# Reshaping a minibinder against a bacterial DUF6036 protein

The surface covered in this work belongs to a bacterial DUF6036 domain-containing protein. It is a patchwork of strand, helix and loop, where hydrophobic side chains sit among basic residues and exposed backbone. Every structure and every effect on binding described here was computed, not measured.

Target sequence: MLSRDDIRRALVALADELADMSTRCEIVVVGGAAVVLLYGAREATKDVDALILSRIDPALVRKAVQRVADSLGLPDDWLNDAAKGYVHGLALGEVLVDEPALLVRALAPHQLLAMKLSAWRDDVDIDDARLLLAKLSADRDEVWRLVEPHLVPGREMKAYYAFCDLWEAEHGSA

Starting binder, 73 residues: ALEYLREHGNVQAYQFWLHFEDEIEEIIQTSGSTEEAEEKVRALFKKHQKEMYGGIADNFEEVLEQIKEQVRQ

Predicted structure:
Amino acid sequence: MLSRDDIRRALVALADELADMSTRCEIVVVGGAAVVLLYGAREATKDVDALILSRIDPALVRKAVQRVADSLGLPDDWLNDAAKGYVHGLALGEVLVDEPALLVRALAPHQLLAMKLSAWRDDVDIDDARLLLAKLSADRDEVWRLVEPHLVPGREMKAYYAFCDLWEAEHGSA
Amino acid sequence: ALEYLREHGNVQAYQFWLHFEDEIEEIIQTSGSTEEAEEKVRALFKKHQKEMYGGIADNFEEVLEQIKEQVRQ
Repeated sequence: MLSRDDIRRALVALADELADMSTRCEIVVVGGAAVVLLYGAREATKDVDALILSRIDPALVRKAVQRVADSLGLPDDWLNDAAKGYVHGLALGEVLVDEPALLVRALAPHQLLAMKLSAWRDDVDIDDARLLLAKLSADRDEVWRLVEPHLVPGREMKAYYAFCDLWEAEHGSA
Repeated sequence: ALEYLREHGNVQAYQFWLHFEDEIEEIIQTSGSTEEAEEKVRALFKKHQKEMYGGIADNFEEVLEQIKEQVRQ
């Protein structure tokens, strides 16, 4: 499990490895790692789900990720793109790391919420969704309007029912 | 196309177009039909599908849709 400090240390190490390769990369962090880094609401996450937004040879990034894993004693896949199928459109949020060779942003909170609603798998997804909903500080219709464009095609109905359940749990049946 | 895919498409489609932008532009400029362009882009995708972080198979159709729009112009 990776704490906020573990993730930041790994991302800075990744920036150093990319610099040694004379390359620069922009990535966006999504999923649980984004929630941990942005809010600290939970102590740790399993890995760092991230997406490369730069035109770069993926083999160089995989090599840098592997070098960080070896250096810090992390799993080979500590940084991965397993959540990529849940990312529709890109709403970029806060800058998390700004190194010469690596710019890291979090995905915007409304898109992180859209991804949680599309997946809606377990108590961690539900807890993260509650936090994200609170951070948006908007009424029901505005939240749904922000979320809807980022839902996974084919999961809109599941996500809508999840949103209704989430909203009711946080605000009551009205 | 890149701006459209970034804003409205699946991120894998954006990543594929960004990574192979030069090749896709050449295919668009040299193809005589939408069908020819689609076949060449499918071949490009199959040749390189393991180079992306975890593959891109499920999101290829959005790339094809953008190809169709550009060839028609």

The binder's second helix lay along the target's Leu51–Pro58 stretch. The end of its first helix and the following loop met the target's Val87–Leu90 loop, while its third helix and the loop beyond reached the target's Arg62 and Lys84. Each step altered the best binder so far, called the parent.

## 1. Gln12→Leu

After Gln12→Leu, predicted affinity was about the same, and the parent stayed. Both side chains rested against the target's Lys84 from helix 2, so the amide seems dispensable here, and a greasier residue offered no clear advantage.

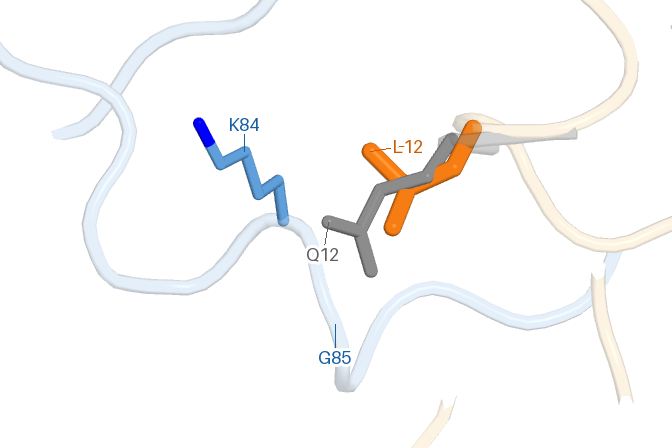
Gln12→Leu beside target Lys84 and Gly85, with the old side chain gray, the new one orange and target residues blue. Throughout, dashed lines are the polar contacts of just the one model drawn; the text follows the consensus of the predictions, so the two can differ.

## 2. Gln15→Arg and Glu62→Lys

For Gln15→Arg with Glu62→Lys, the model expected binding to fall, and the pair was dropped. Gln15 had hydrogen-bonded to the backbone of the target's Ile52, while the binder's Glu62, in helix 4, had no lasting contact. The variant could not be placed reliably. Added positive charge may suit this basic patch poorly, but the two changes cannot be separated.

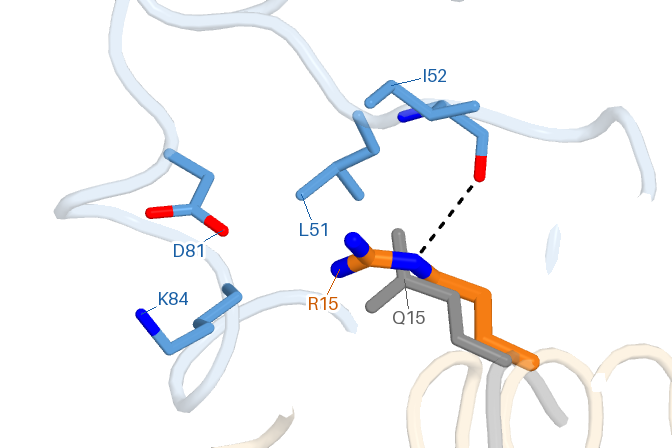
Gln15→Arg near target Leu51, Ile52, Asp81 and Lys84.

## 3. Glu51→Ala

Engineered into the parent, Glu51→Ala preserved predicted binding and was not adopted. Glu51, in helix 3, had bonded to the target's Arg62 through its backbone, whereas alanine only grazed that arginine. Neither the bond nor the carboxylate appeared to matter much.

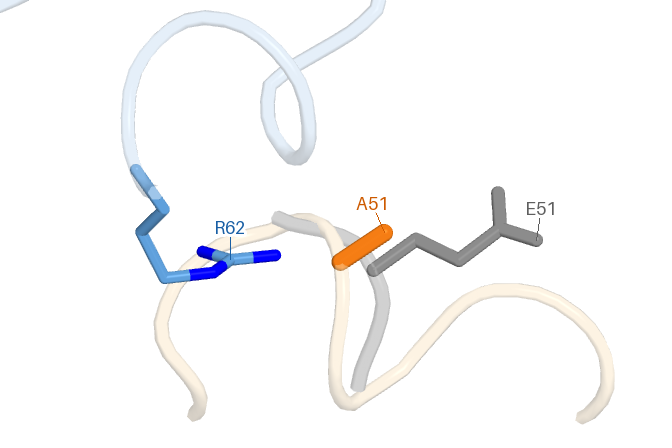
Glu51→Ala next to target Arg62.

## 4. Val11→Ile and Leu18→Phe

From what the model said, Val11→Ile with Leu18→Phe likely diminished binding, so neither was kept. Val11 had nestled among the target's Leu51, Lys84, Val87 and Leu90, and Leu18 had lain against its Ser54 and Arg55. With both helix 2 residues enlarged, no trustworthy pose emerged, perhaps because one or both sites lacked room.

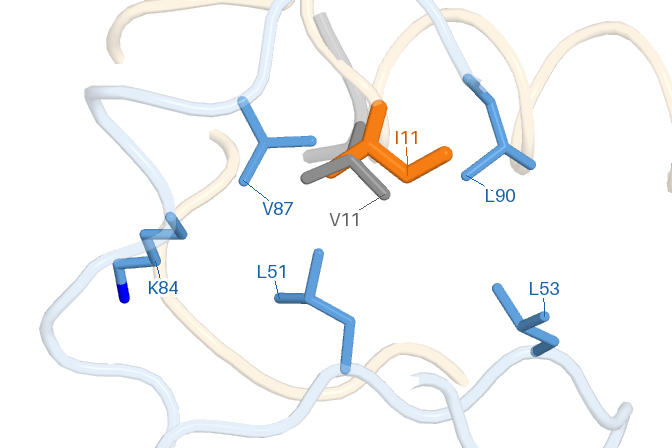
Val11→Ile among target Leu51, Leu53, Lys84, Val87 and Leu90.

## 5. Arg6→Leu

Our calculations indicated that Arg6→Leu disfavored complex formation, and it was set aside. Arg6, in helix 1, had leaned on the target's Leu90 and shared a backbone hydrogen bond with it. Leucine could in principle do both, yet the docking became uncertain. Arginine's reach or charge may count, since it paired with the target's Glu26 in the step 1 variant.

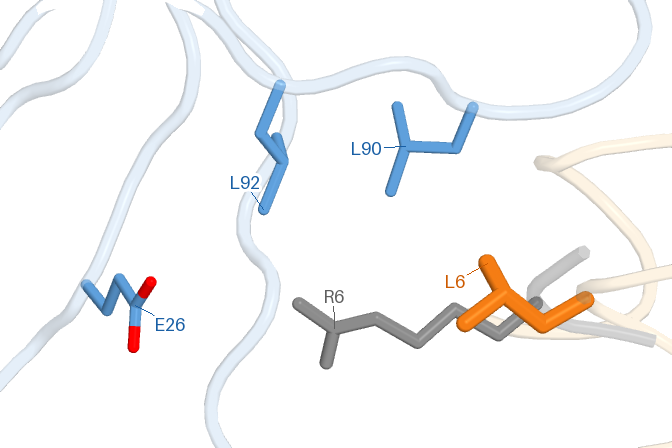
Arg6→Leu near target Glu26, Leu90 and Leu92.

## 6. His19→Phe

In silico, the His19→Phe variant's affinity improved, and it became the parent. Histidine, in helix 2, had touched the target's Pro58 and hydrogen-bonded to the backbone of its Ile56. Phenylalanine gave up that bond but packed against both Ile52 and Pro58, and the binder's Leu18 now reached the target's Leu53. Covering this nonpolar spot was apparently worth more than the polar contact.

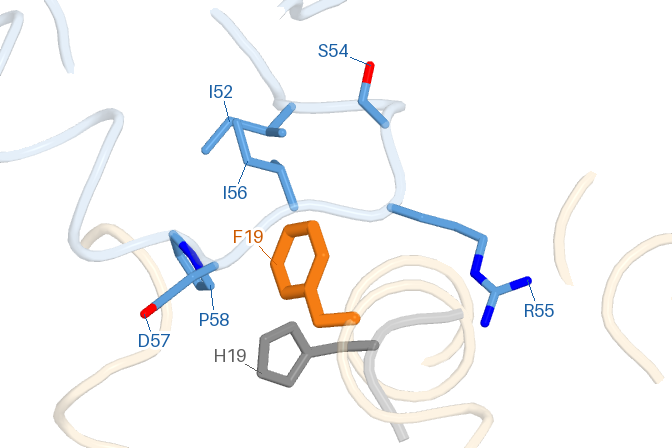
His19→Phe beside target Ile52, Ile56 and Pro58.

## 7. Gln49→Met

After Gln49→Met, computed affinity was lower, and the parent was retained. Neither residue engaged the target steadily from this helix 3 position. The binder's Tyr53 traded the target's Arg62 for Lys84, which hints at an indirect effect without explaining the loss.

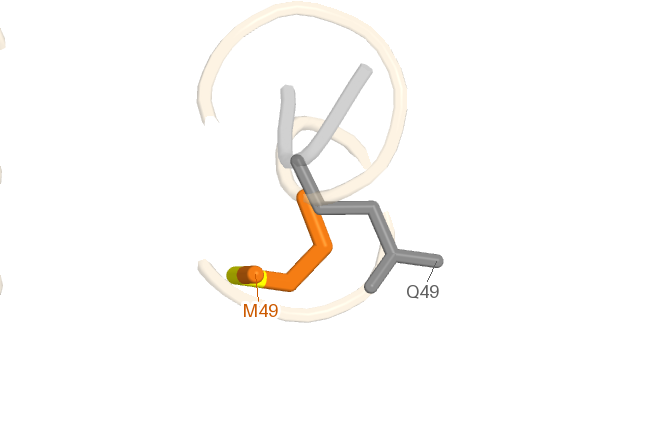
Gln49→Met, with no target residue close enough to be drawn.

## 8. His8→Thr and Gly9→His

For His8→Thr with Gly9→His, the model expected weaker binding, and both were discarded. His8 had brushed the target's Gly89, which threonine no longer did. His9 kept glycine's backbone bond to Gly89 and added packing against the target's His88, Gly89 and Pro149. However, the binder's Arg6 let go of Leu90 and its Val11 of Lys84, so the new contacts may have cost better ones.

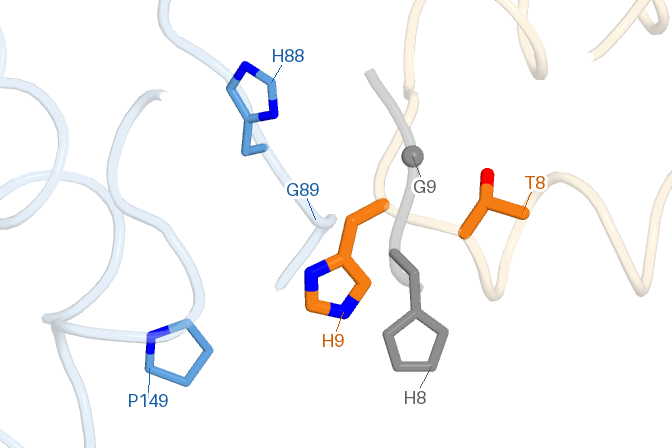
His8→Thr and Gly9→His near target His88, Gly89 and Pro149.

## 9. Gly55→Glu

Introduced into the parent, Gly55→Glu loosened predicted binding and went no further. Gly55, in the loop after helix 3, had offered a backbone hydrogen bond to the target's Lys84, which glutamate merely skimmed. Although the charges were complementary, the loop may need glycine's flexibility to present its backbone.

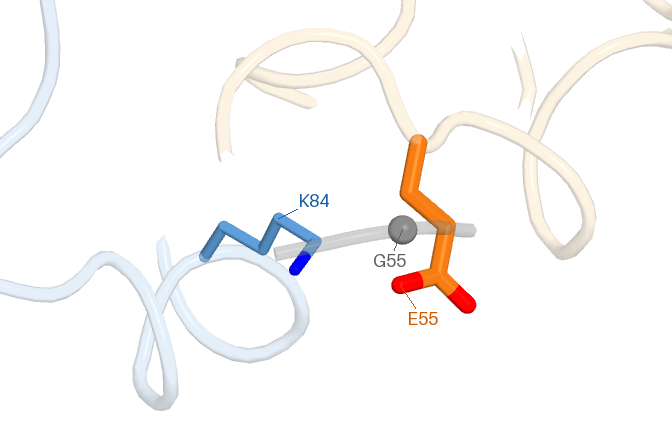
Gly55→Glu beside target Lys84.

## 10. Gln29→Arg and Gln49→Met

By the model's account, Gln29→Arg with Gln49→Met likely enhanced binding, and both entered the parent. Neither position, in helices 2 and 3 respectively, held a steady target contact before or after. Yet the binder's Met52 gained packing on the target's Pro58 and Arg62, and its Tyr53 left Arg62 and hydrogen-bonded to the target's Asp81. Since Met49 alone had been unfavorable, Arg29 seems to have tipped the balance, possibly by resettling the helices, though it was never tried by itself.

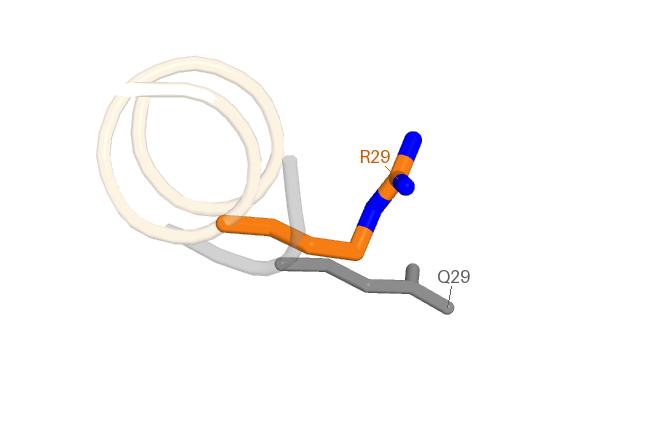
Gln29→Arg, with no target residue near enough to appear.

## 11. Gly9→Ala

Our calculations indicated that Gly9→Ala strongly disfavored the complex, so glycine stayed. The backbone bond to the target's Gly89 survived, and the binder's Asn10 gained one to the backbone of Lys84. Farther away, the binder lost Glu21's salt bridge to Arg55, Met52's packing on Arg62 and Tyr53's bond to Asp81. Together with step 8, this suggests that a side chain in this turn shifts how the whole binder sits.

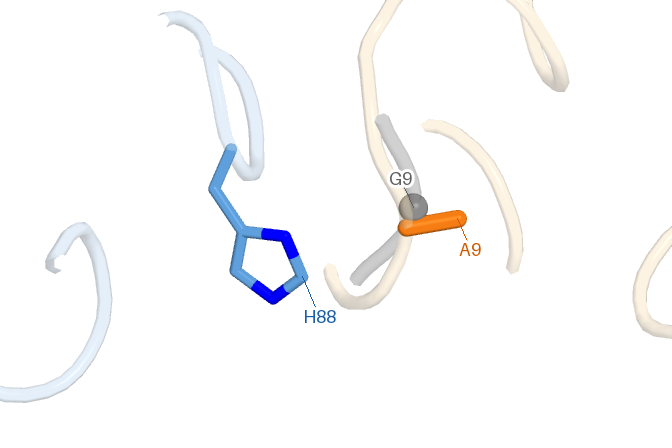
Gly9→Ala next to target His88.

## 12. Ala57→Asp

In silico, the Ala57→Asp variant's affinity far exceeded the parent's, and it took over. Alanine, in the loop after helix 3, had no persistent contact, and aspartate only just reached the target's Lys84. Attraction to that lysine or a steadier loop could contribute, but so light a contact does not account for so large a gain.

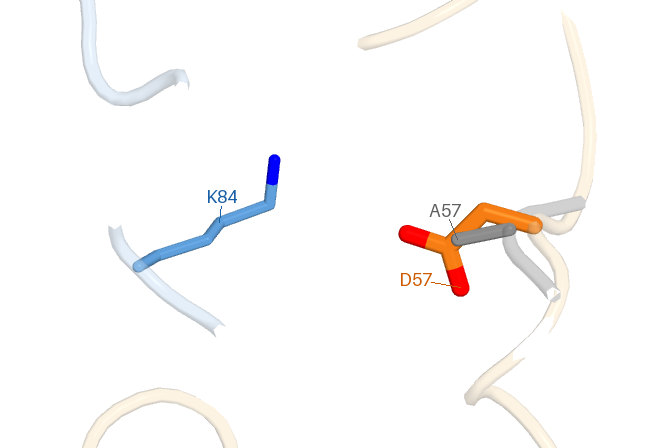
Ala57→Asp near target Lys84.

## 13. Tyr53→Lys

After Tyr53→Lys, predicted affinity was much lower, and tyrosine was kept. From helix 3, it had hydrogen-bonded to the target's Asp81 and lain against both Asp81 and Lys84. Lysine made no stable contact, and the binder's Met52 came off Arg62, for which a new salt bridge from the binder's Asp22 to Arg55 did not compensate. A flexible cation beside Lys84 was presumably a poor substitute for a rigid ring.

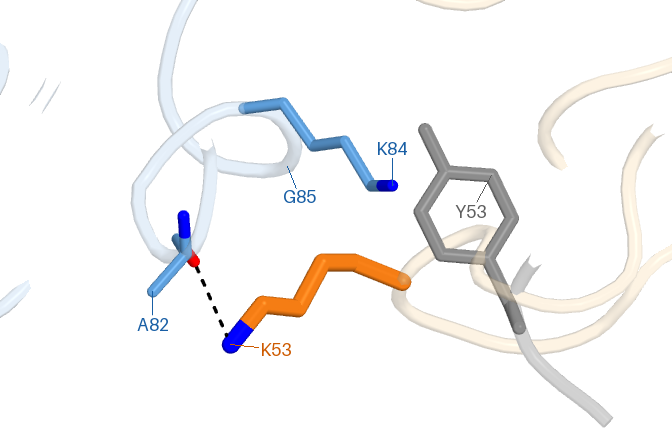
Tyr53→Lys near target Ala82, Lys84 and Gly85, with the old binder laid onto the new pose.

## 14. Glu51→Asp and Met52→Leu

For Glu51→Asp with Met52→Leu, the model expected binding to fall sharply, and the parent stood. Asp51 lost glutamate's faint touch on the target's Arg62. Met52 had packed on Pro58 and Arg62, bonding to the latter through its backbone, while leucine only grazed Arg62 and Lys84. The binder's Tyr53 also lost Asp81. Alanine had been tolerated at position 51, so suspicion falls on the shorter, branched leucine, although aspartate could have unsettled helix 3.

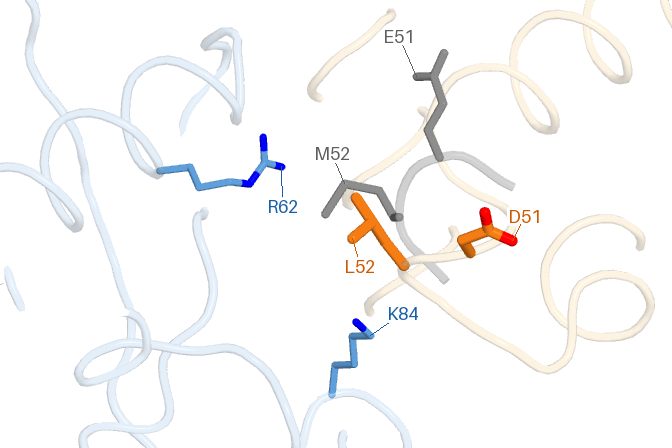
Glu51→Asp and Met52→Leu near target Arg62 and Lys84, with the old binder laid onto the new pose.

## 15. Gln12→Met and Tyr14→Asp

Built into the parent, Gln12→Met with Tyr14→Asp greatly loosened predicted binding and was rejected. Gln12 had rested on the target's Lys84 and Tyr14 on its Leu90, but the variant found no dependable pose. Position 12 had accepted leucine, which makes the swap of a ring for a charge against Leu90 the likelier cause, though it was not isolated.

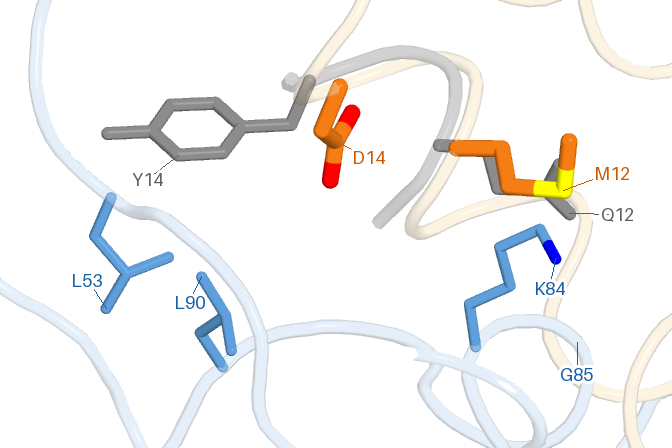
Gln12→Met and Tyr14→Asp near target Leu53, Lys84, Gly85 and Leu90, with the variant laid onto the earlier design's pose.

## 16. Phe19→Asn

From the model's verdict, Phe19→Asn likely diminished binding severely, and phenylalanine remained. Asparagine restored the bond that histidine had made to the backbone of the target's Ile56, but abandoned Ile52 and Pro58. The binder's Leu18, Met52 and Tyr53 lost contacts too. Both polar residues thus made the hydrogen bond and both trailed phenylalanine, which argues that this site rewards hydrophobic bulk.

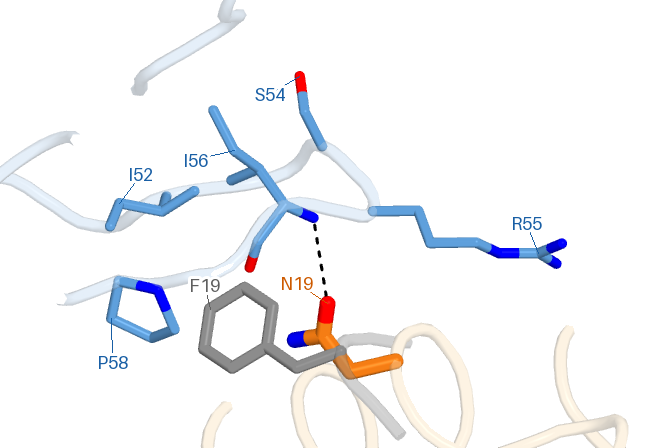
Phe19→Asn beside target Ile52, Ile56 and Pro58.

## 17. Asn10→His

Our calculations indicated that Asn10→His heavily disfavored complex formation, and it was not carried forward. Both residues touched the target's His88, but with histidine the binder's Met52 lost Arg62 and its Tyr53 lost the bond to Asp81. Asparagine often caps the start of a helix and may do so for helix 2, though the local contacts reveal no cause.

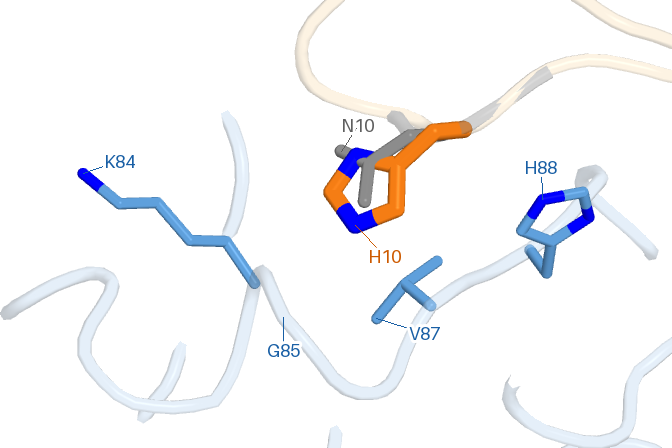
Asn10→His near target Lys84, Gly85, Val87 and His88.

## 18. Glu7→Pro

In silico, the Glu7→Pro variant's affinity declined steeply, leaving the parent in place. Glu7 had scarcely touched the target's Gly89, yet with proline no credible pose remained. Lacking an amide hydrogen, proline probably distorted the end of helix 1, between Arg6 and Gly9, whose backbones both bonded to the target.

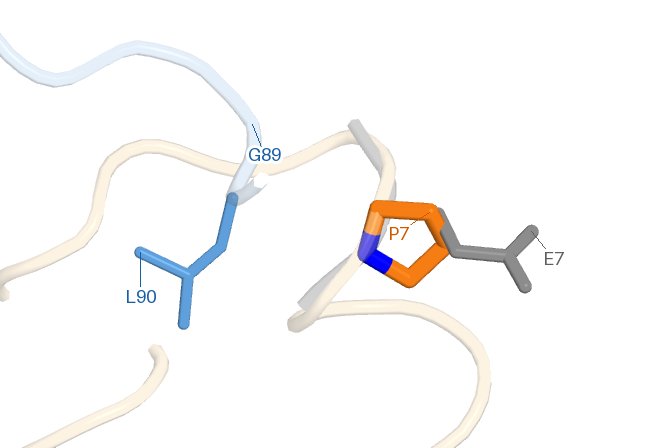
Glu7→Pro near target Gly89 and Leu90.

## The resulting binder

The best design was the one from step 12, carrying His19→Phe, Gln29→Arg, Gln49→Met and Ala57→Asp. It was predicted to bind far better than the starting binder, with a confidently modelled interface.

Final sequence: ALEYLREHGNVQAYQFWLFFEDEIEEIIRTSGSTEEAEEKVRALFKKHMKEMYGGIDDNFEEVLEQIKEQVRQ

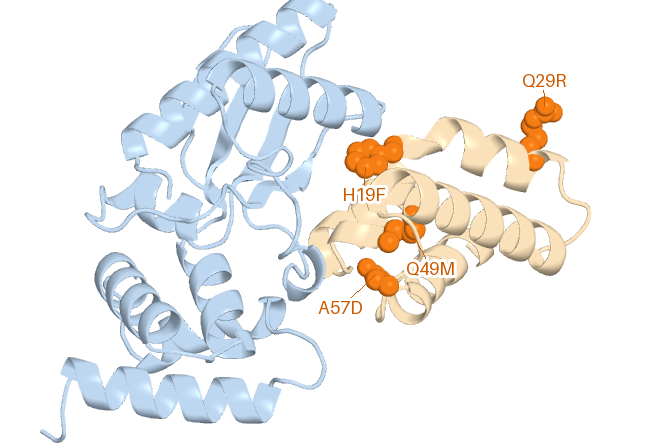
The whole final complex, with the target pale blue, the binder pale orange and the side chains that differ from the start as orange spheres.

## What this target wants

At the target's Val87–Leu90 loop, the predictions favored backbone pairing through the binder's Arg6, Gly9 and Val11, with glycine and asparagine left in the turn at 9 and 10. Along helix 2 they favored a nonpolar face, above all phenylalanine at 19 over the target's Ile52 and Pro58. Val11, Tyr14 and Leu18 completed that face, and Gln15 bonded to the target's backbone, although these four were only changed in pairs.

From helix 3, the preferred arrangement had Met52 across the target's Pro58 and Arg62, and Tyr53 against its Asp81 and Lys84. Beyond that helix, the model favored glycine at 55 and aspartate at 57. Arg29 and Met49 helped as a pair from outside the interface, while positions 12 and 51 tolerated leucine and alanine, respectively.

The predictions argued against proline at 7, any side chain at 9, a polar residue at 19 and lysine at 53, and more tentatively against extra bulk at 11 or 18 and an acid at 14.